Researcher: The target is an EthD domain-containing protein from leotiomyceta, possibly a single domain of it: MPAATATVLYPQTSDSDFKLDYYLSSHMPMVMKHFGPHGMTGYNVTKLTGTPSGDKSEYSVQCILQFEQADQIPKALAAEGATVMGDIPNFSNKQPVIFLGEVVGTN

The starting nanobody is: EVQLVESGGGLVQPGGSLTLSCAASGFTFSDAMMAWYRQAPGKKRELVAYILVSDSTDYMKSVKGRFTISRDNAKNSVYLQMNSLRAEDTAVYYCAALDLKVIYAYWGQGTLVTVSS

Predicted complex (target, then binder):
């Protein structure tokens, strides 16, 4: 199975409240602890700063979760999803949008 | 419209018992993973217990053996039986329905449990 990602995007609206320090210091280390045994190998967090035209992004924060294989993501969610998803109210008043993908090229 | 309505909270003495209920509507209840979370003042929201579609359950360490989660698909309801209550169990308890296909959680408004002598 090829390597895989879960791309997590947090919507940005006028009432968005995202606690980035909590996300980086508490949430993501917890996610790595819970999903690591299920094949998660790393993550990248990006603060989205806008579009090339200078417009405000529809999303404020992106996180890419990296997994060894695509079939691990549903299994990790079934085993640990309640713990991971239940932490979201501690740092965000918005539910994320999630995209699952397979890595089909790298350099 | 998804609705989750918690009830059964209140004031109880240490060592006492309460049953929390959560009535659900607006989705296919029998297809949902259901959970109870709690949040004490000044603390983060934490998972207490969950019950899968298969009726398999799990609990946070501090409540295992004292709390029991159950579901009744005919009544679209999930329950939390809380026995041997301690002061540390004081919190607002939230019912949640978890859709793991789209990684989304629906939340109730919460019911307050106070354990005080």

Where do they meet?

Modeller: Mostly along a helical stretch of the target. From the binder's CDR3, Leu98 rests on Ala82, Leu100 on Met85, Tyr104 on the loop residue Gln95, and Ile103 on a hydrophobic patch of Leu77, Met85 and the strand residue Ile98. From its framework, Tyr37 hydrogen-bonds to the Ala82 backbone and Arg45 makes a backbone hydrogen bond to Asn90. Together with Leu47 and Trp107, they cover target Ala82, Gly86 and Pro89. Numbering is sequential along each chain, without an antibody scheme. All structures and changes in binding here are computed, not measured.

Researcher: What does M33L/Y50V do?

Modeller: It is predicted to improve binding, and becomes the incumbent, the design that further edits build on. Binder Met33 in CDR1 and Tyr50 in CDR2 both graze target Ala82. Val50 still does, while Leu33 has no stable contact. These light contacts don't explain the gain, and neither edit can be credited alone.

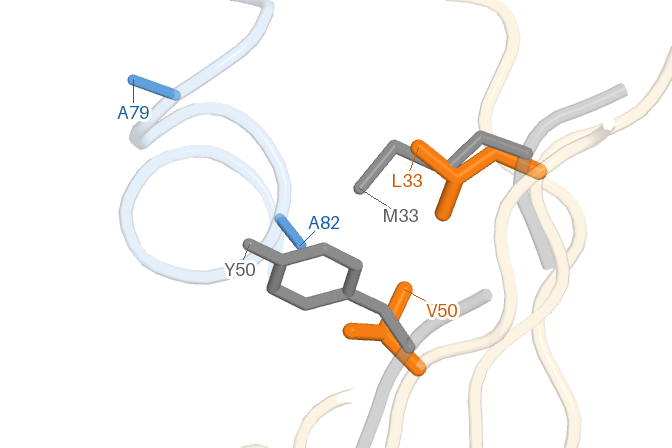
M33L/Y50V near target Ala79 and Ala82, with old side chains gray, new ones orange and target residues blue. These views use one predicted model apiece and draw its polar contacts as dashes; the description keeps to bonds found in a majority of the models.

Researcher: And A105V, in CDR3?

Modeller: Predicted affinity falls sharply. Ala105 makes a backbone hydrogen bond to target Gln95, and with valine no reliable complex emerges. The branched side chain may be hard to accommodate in the loop as it stands.

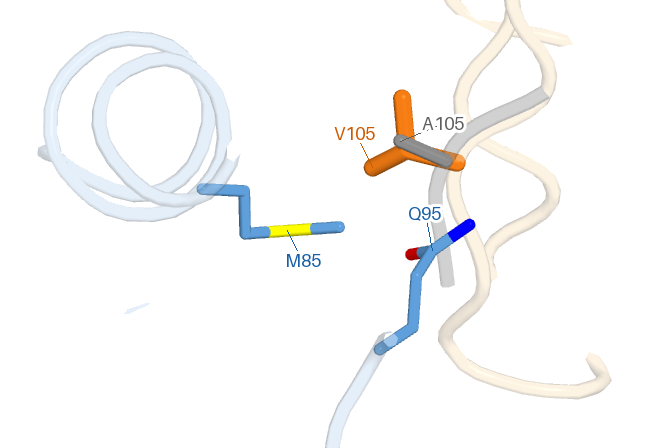
A105V overlaid on the incumbent's pose, beside target Met85 and Gln95.

Researcher: How about I103W/A105H?

Modeller: That design is predicted to bind worse. Trp103 meets target Leu77, Met85 and Ile98 as isoleucine does, but His105 loses the Gln95 hydrogen bond and only brushes Leu77 and Ala78. The binder sits differently, perhaps to make room for two larger side chains.

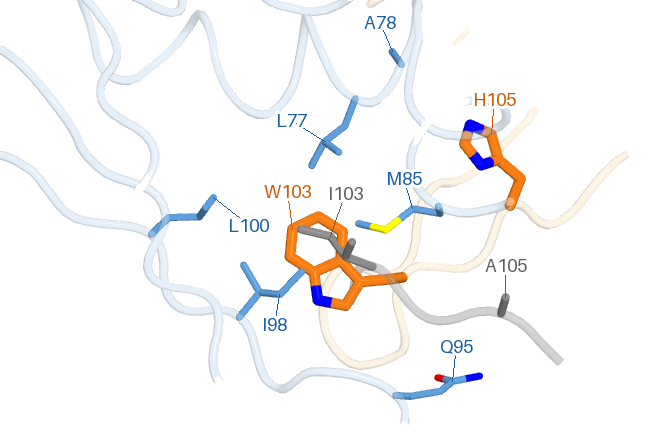
I103W/A105H with target Leu77, Ala78, Met85, Gln95 and Ile98.

Researcher: What happens with L100F/Y104K?

Modeller: A large predicted loss. In the incumbent, binder Leu100 lightly touches target Leu77, Ala78 and Met85, and Tyr104 lies against Gln95. The variant cannot be placed with confidence, and this pair alone doesn't show which edit is responsible.

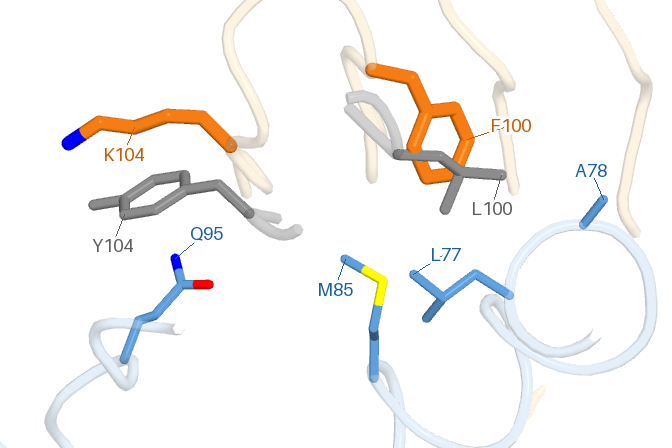
L100F/Y104K overlaid on the incumbent's pose, near target Leu77, Ala78, Met85 and Gln95.

Researcher: And L98K?

Modeller: By the model, it is far less likely to bind. Binder Leu98 sits against target Ala82, whereas the lysine design has no dependable pose. Burying a charge against that small nonpolar residue is probably costly.

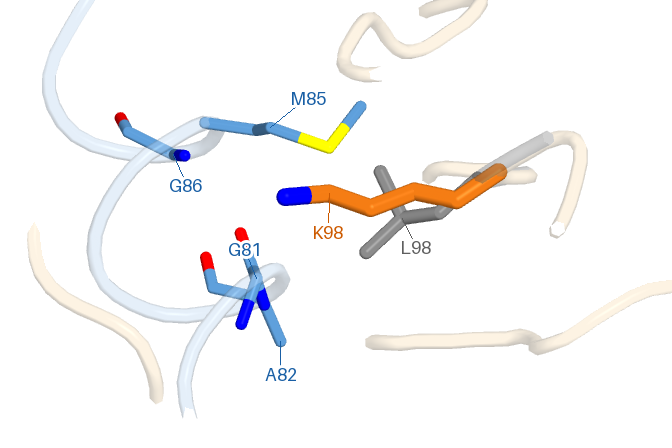
L98K overlaid on the incumbent's pose, by target Gly81, Ala82, Met85 and Gly86.

Researcher: What about I103M/Y104R?

Modeller: It is predicted to impair binding severely. The edits replace Ile103 on the target's hydrophobic patch and Tyr104 on its Gln95, and no convincing complex results. Two flexible side chains may hold the loop less well, though their effects can't be separated.

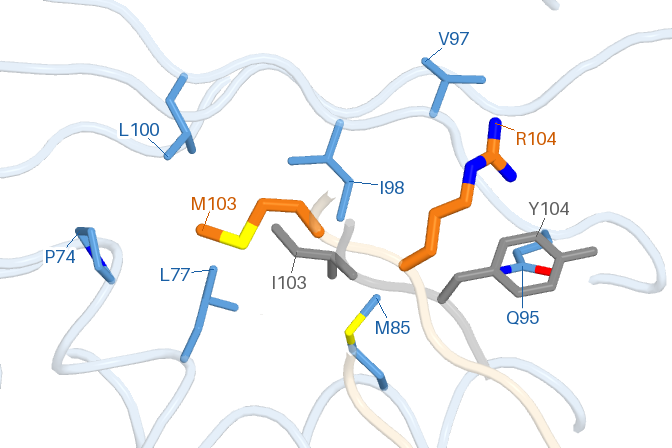
I103M/Y104R with target Leu77, Met85, Gln95 and Ile98.

Researcher: What does S54D do, in CDR2?

Modeller: Predicted affinity rises, making this the incumbent. Neither serine nor aspartate holds a contact with the target, so contacts offer no explanation. An indirect effect of the added negative charge is possible.

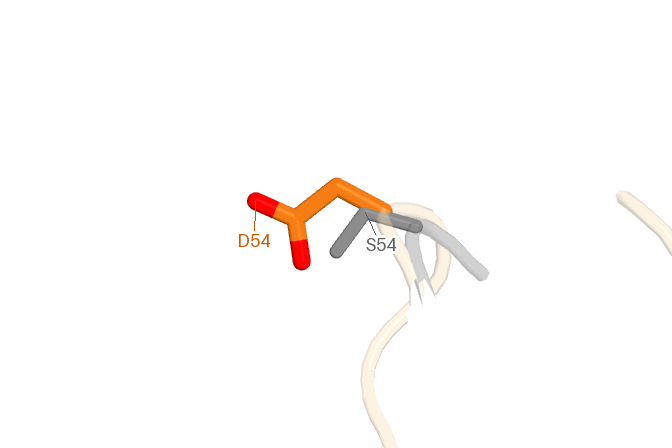
S54D, with no target residue close enough to draw.

Researcher: How does I103F/Y104K fare?

Modeller: It is predicted to bind far worse. Ile103's fit against target Leu77, Met85 and Ile98, and Tyr104's against Gln95, give way to an uncertain pose. A rigid ring may suit that patch poorly, but the phenylalanine is not tested alone.

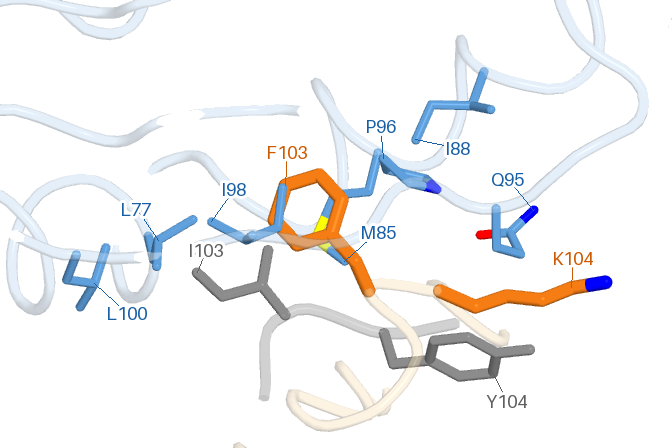
I103F/Y104K with target Leu77, Met85, Gln95 and Ile98.

Researcher: And Y104T?

Modeller: Predicted affinity drops steeply. Tyr104 leans on target Gln95, and the threonine design finds no reliable placement. A short side chain that branches near the backbone may lack the reach or conformation this position needs.

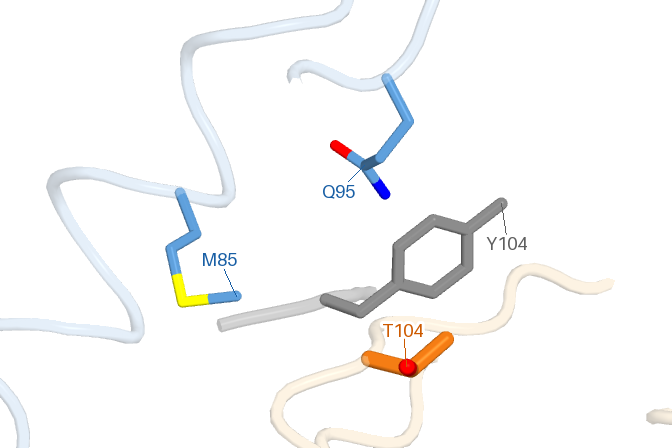
Y104T overlaid on the incumbent's pose, beside target Met85 and Gln95.

Researcher: What comes of L100Y/I103M?

Modeller: The predicted loss is large. Binder Tyr100 gives up leucine's light contacts with the target helix, while Met103 keeps target Leu77 and Ile98 but loses Met85. Thinner hydrophobic packing, from either edit or both, is a plausible cause.

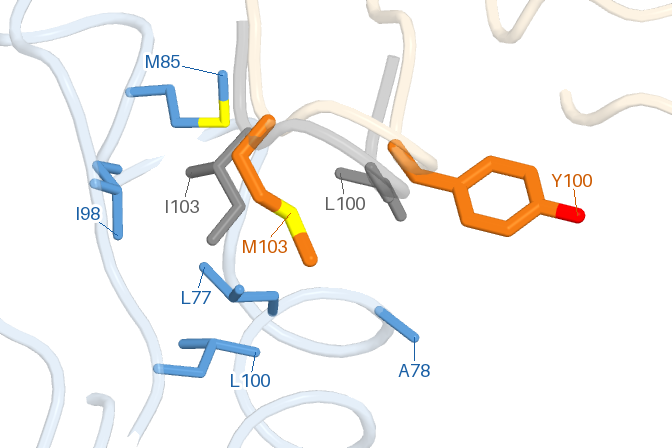
L100Y/I103M with target Leu77, Ala78, Met85 and Ile98.

Researcher: What about I103L?

Modeller: The model makes it less likely to bind. Leucine reaches the same target residues as isoleucine, Leu77, Met85 and Ile98, so the partners don't explain it. Since the two differ only in branching, exact shape seems to matter here.

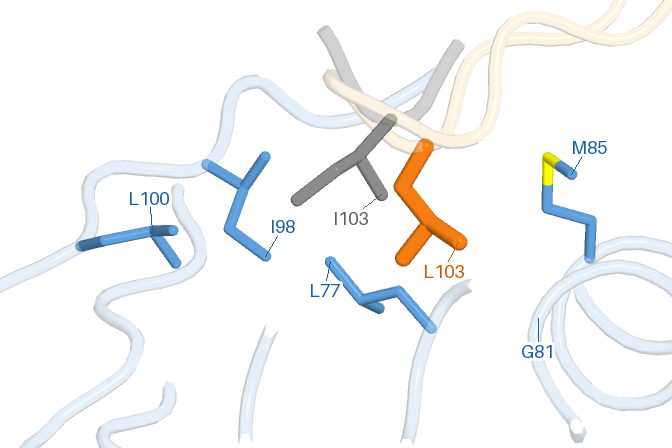
I103L among target Leu77, Met85 and Ile98.

Researcher: And L100W/I103D?

Modeller: It is predicted to impair binding greatly. Binder Leu100 skims the helix and Ile103 covers the hydrophobic patch, but the variant has no trustworthy pose. Aspartate would put a charge on nonpolar surface and tryptophan could crowd the helix; either might suffice.

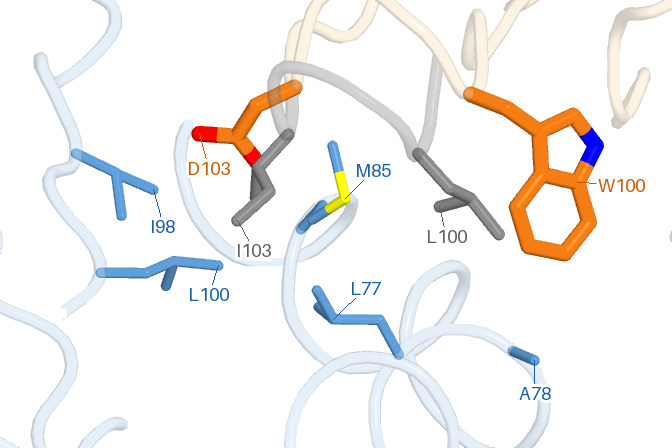
L100W/I103D overlaid on the incumbent's pose, near target Leu77, Ala78, Met85 and Ile98.

Researcher: What does Y104K do alone?

Modeller: It is predicted to bind better, and becomes the incumbent. Where tyrosine packs against target Gln95, lysine only grazes Gln95 and Met85. Elsewhere, binder Leu98 shifts from target Ala82 to Gly81 and Met85, and Ile103 gains the target's Leu100, so the benefit may come from CDR3 settling differently. This also suggests that the phenylalanines, alone or in combination with lysine, caused the losses in the earlier Y104K pairs.

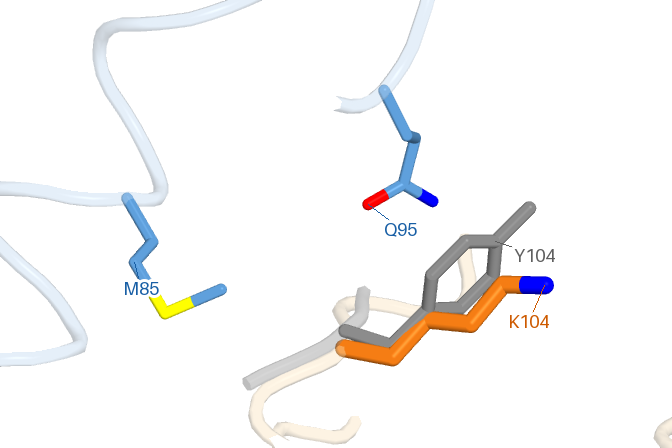
Y104K beside target Met85 and Gln95.

Researcher: How about L33M/L100F?

Modeller: Predicted affinity falls a long way. In the incumbent, binder Leu33 brushes target Leu77, Ala78 and Ala82, and binder Leu100 now rests on Leu77 and Ala78. The variant's placement is unresolved. Every design with an aromatic at binder position 100 has fared badly, hinting at limited room, though each carries another edit.

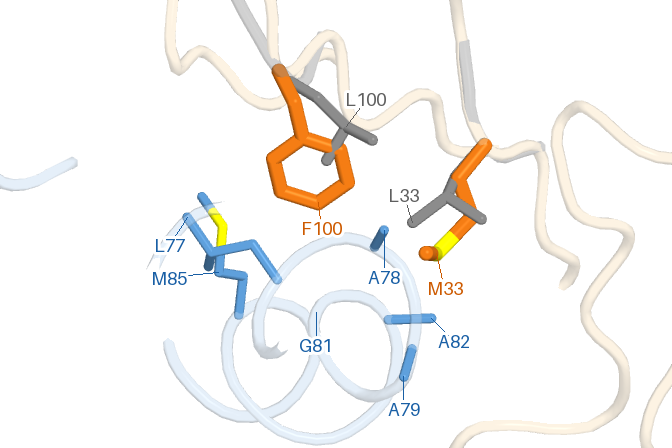
L33M/L100F overlaid on the incumbent's pose, near target Leu77, Ala78 and Ala82.

Researcher: And L100I/A105V?

Modeller: A predicted gain, and both edits pass into the incumbent. Binder Ile100 keeps target Ala78 but no longer packs against Leu77. Val105 retains the backbone hydrogen bond to Gln95 and adds packing on Met85, while binder Leu33 settles onto Ala78. A105V alone was a large predicted loss, so its effect appears to depend on its neighbours, perhaps Ile100 or Lys104.

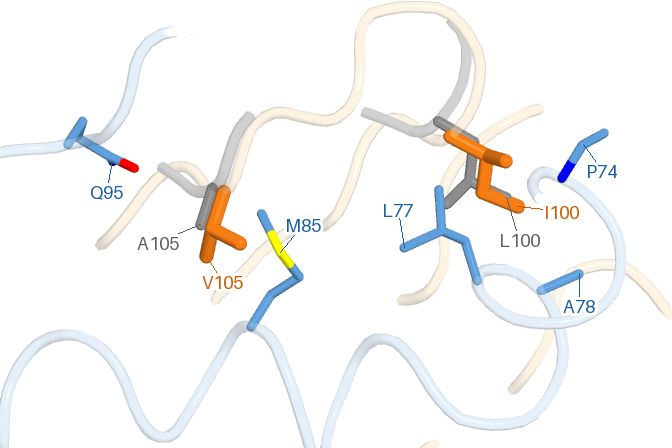
L100I/A105V with target Leu77, Ala78, Met85 and Gln95.

Researcher: What happens with L98F/I100L?

Modeller: That design is much less likely to bind, by the model. Phe98 keeps leucine's contacts with target Gly81 and Met85 and adds Ala82 and Gly86, while binder Leu100 regains Leu77 alongside Ala78. Broader contact doesn't account for a loss. The ring may be too bulky against the helix, or removing Ile100 may matter.

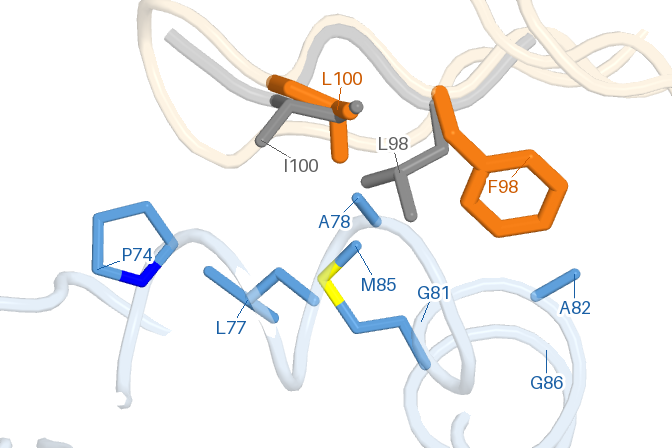
L98F/I100L with target Leu77, Ala78, Gly81, Ala82, Met85 and Gly86.

Researcher: What about L33I?

Modeller: Predicted binding is essentially unchanged, so the incumbent keeps Leu33. Either side chain lies against target Ala78. Binder Leu98 loses its packing on Met85, at no evident net cost.

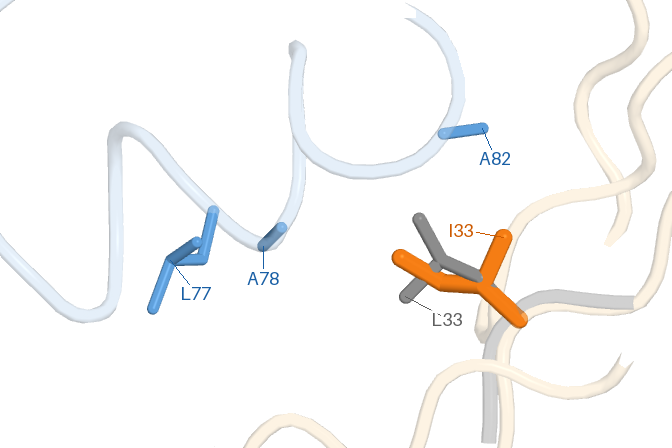
L33I near target Leu77, Ala78 and Ala82.

Researcher: And L98Q?

Modeller: It is predicted to bind much worse. Binder Leu98 covers target Gly81 and Met85, and glutamine leaves no credible pose. As with lysine, a polar group probably gives up water here without finding a good partner.

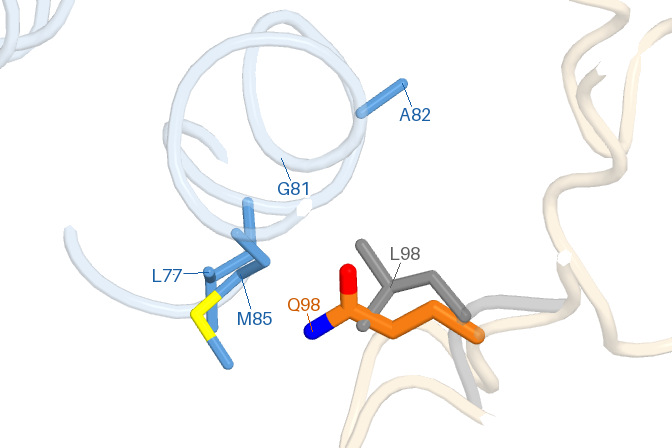
L98Q overlaid on the incumbent's pose, by target Gly81, Ala82 and Met85.

Researcher: How does I103L/V105L fare?

Modeller: Predicted affinity falls. Leu105 preserves valine's packing on target Met85 and its hydrogen bond to Gln95. Leu103 keeps the target's Leu77 and Leu100 but loses Met85 and Ile98. That agrees with the loss from I103L alone, although Leu105 may contribute.

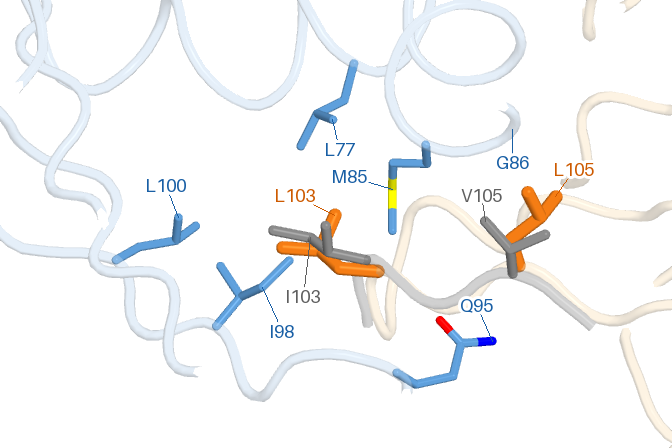
I103L/V105L with target Leu77, Met85, Gln95, Ile98 and Leu100.

Researcher: Which design is best overall?

Modeller: The one carrying M33L/Y50V/S54D/L100I/Y104K/A105V. Its interface is modelled with confidence, and it is predicted to bind far better than the start: EVQLVESGGGLVQPGGSLTLSCAASGFTFSDALMAWYRQAPGKKRELVAVILVDDSTDYMKSVKGRFTISRDNAKNSVYLQMNSLRAEDTAVYYCAALDIKVIKVYWGQGTLVTVSS

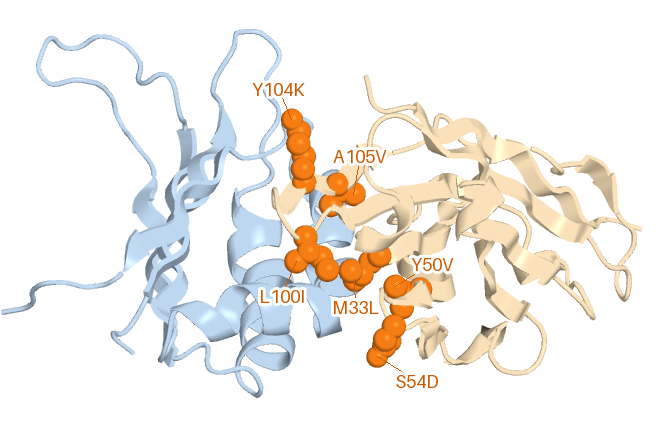
The final complex, with the target pale blue, the binder pale orange and side chains that differ from the start as orange spheres.

Researcher: So what does this target want from a binder?

Modeller: The predictions favor aliphatic side chains fitted closely to its largely nonpolar helical face. Binder Ile103 covers target Leu77, Met85, Ile98 and Leu100, and even leucine does less well there. Binder Leu98 lies over Gly81 and Met85, Ile100 and Leu33 meet Ala78, and Val50 meets Ala82. Val105 combines packing on Met85 with a backbone hydrogen bond to Gln95. The framework's Tyr37, Lys44, Arg45, Leu47 and Trp107 complete the interface, though no edit tests them.

The predictions also favor lysine over tyrosine or threonine at binder position 104, and aspartate over serine at 54, despite little or no direct contact. They disfavor polar or charged residues at 98 and, on the evidence of paired edits only, aromatics at 98, 100 and 103, or methionine and aspartate at 103. More contact need not raise predicted affinity, and an edit such as A105V has to be judged within the loop that carries it.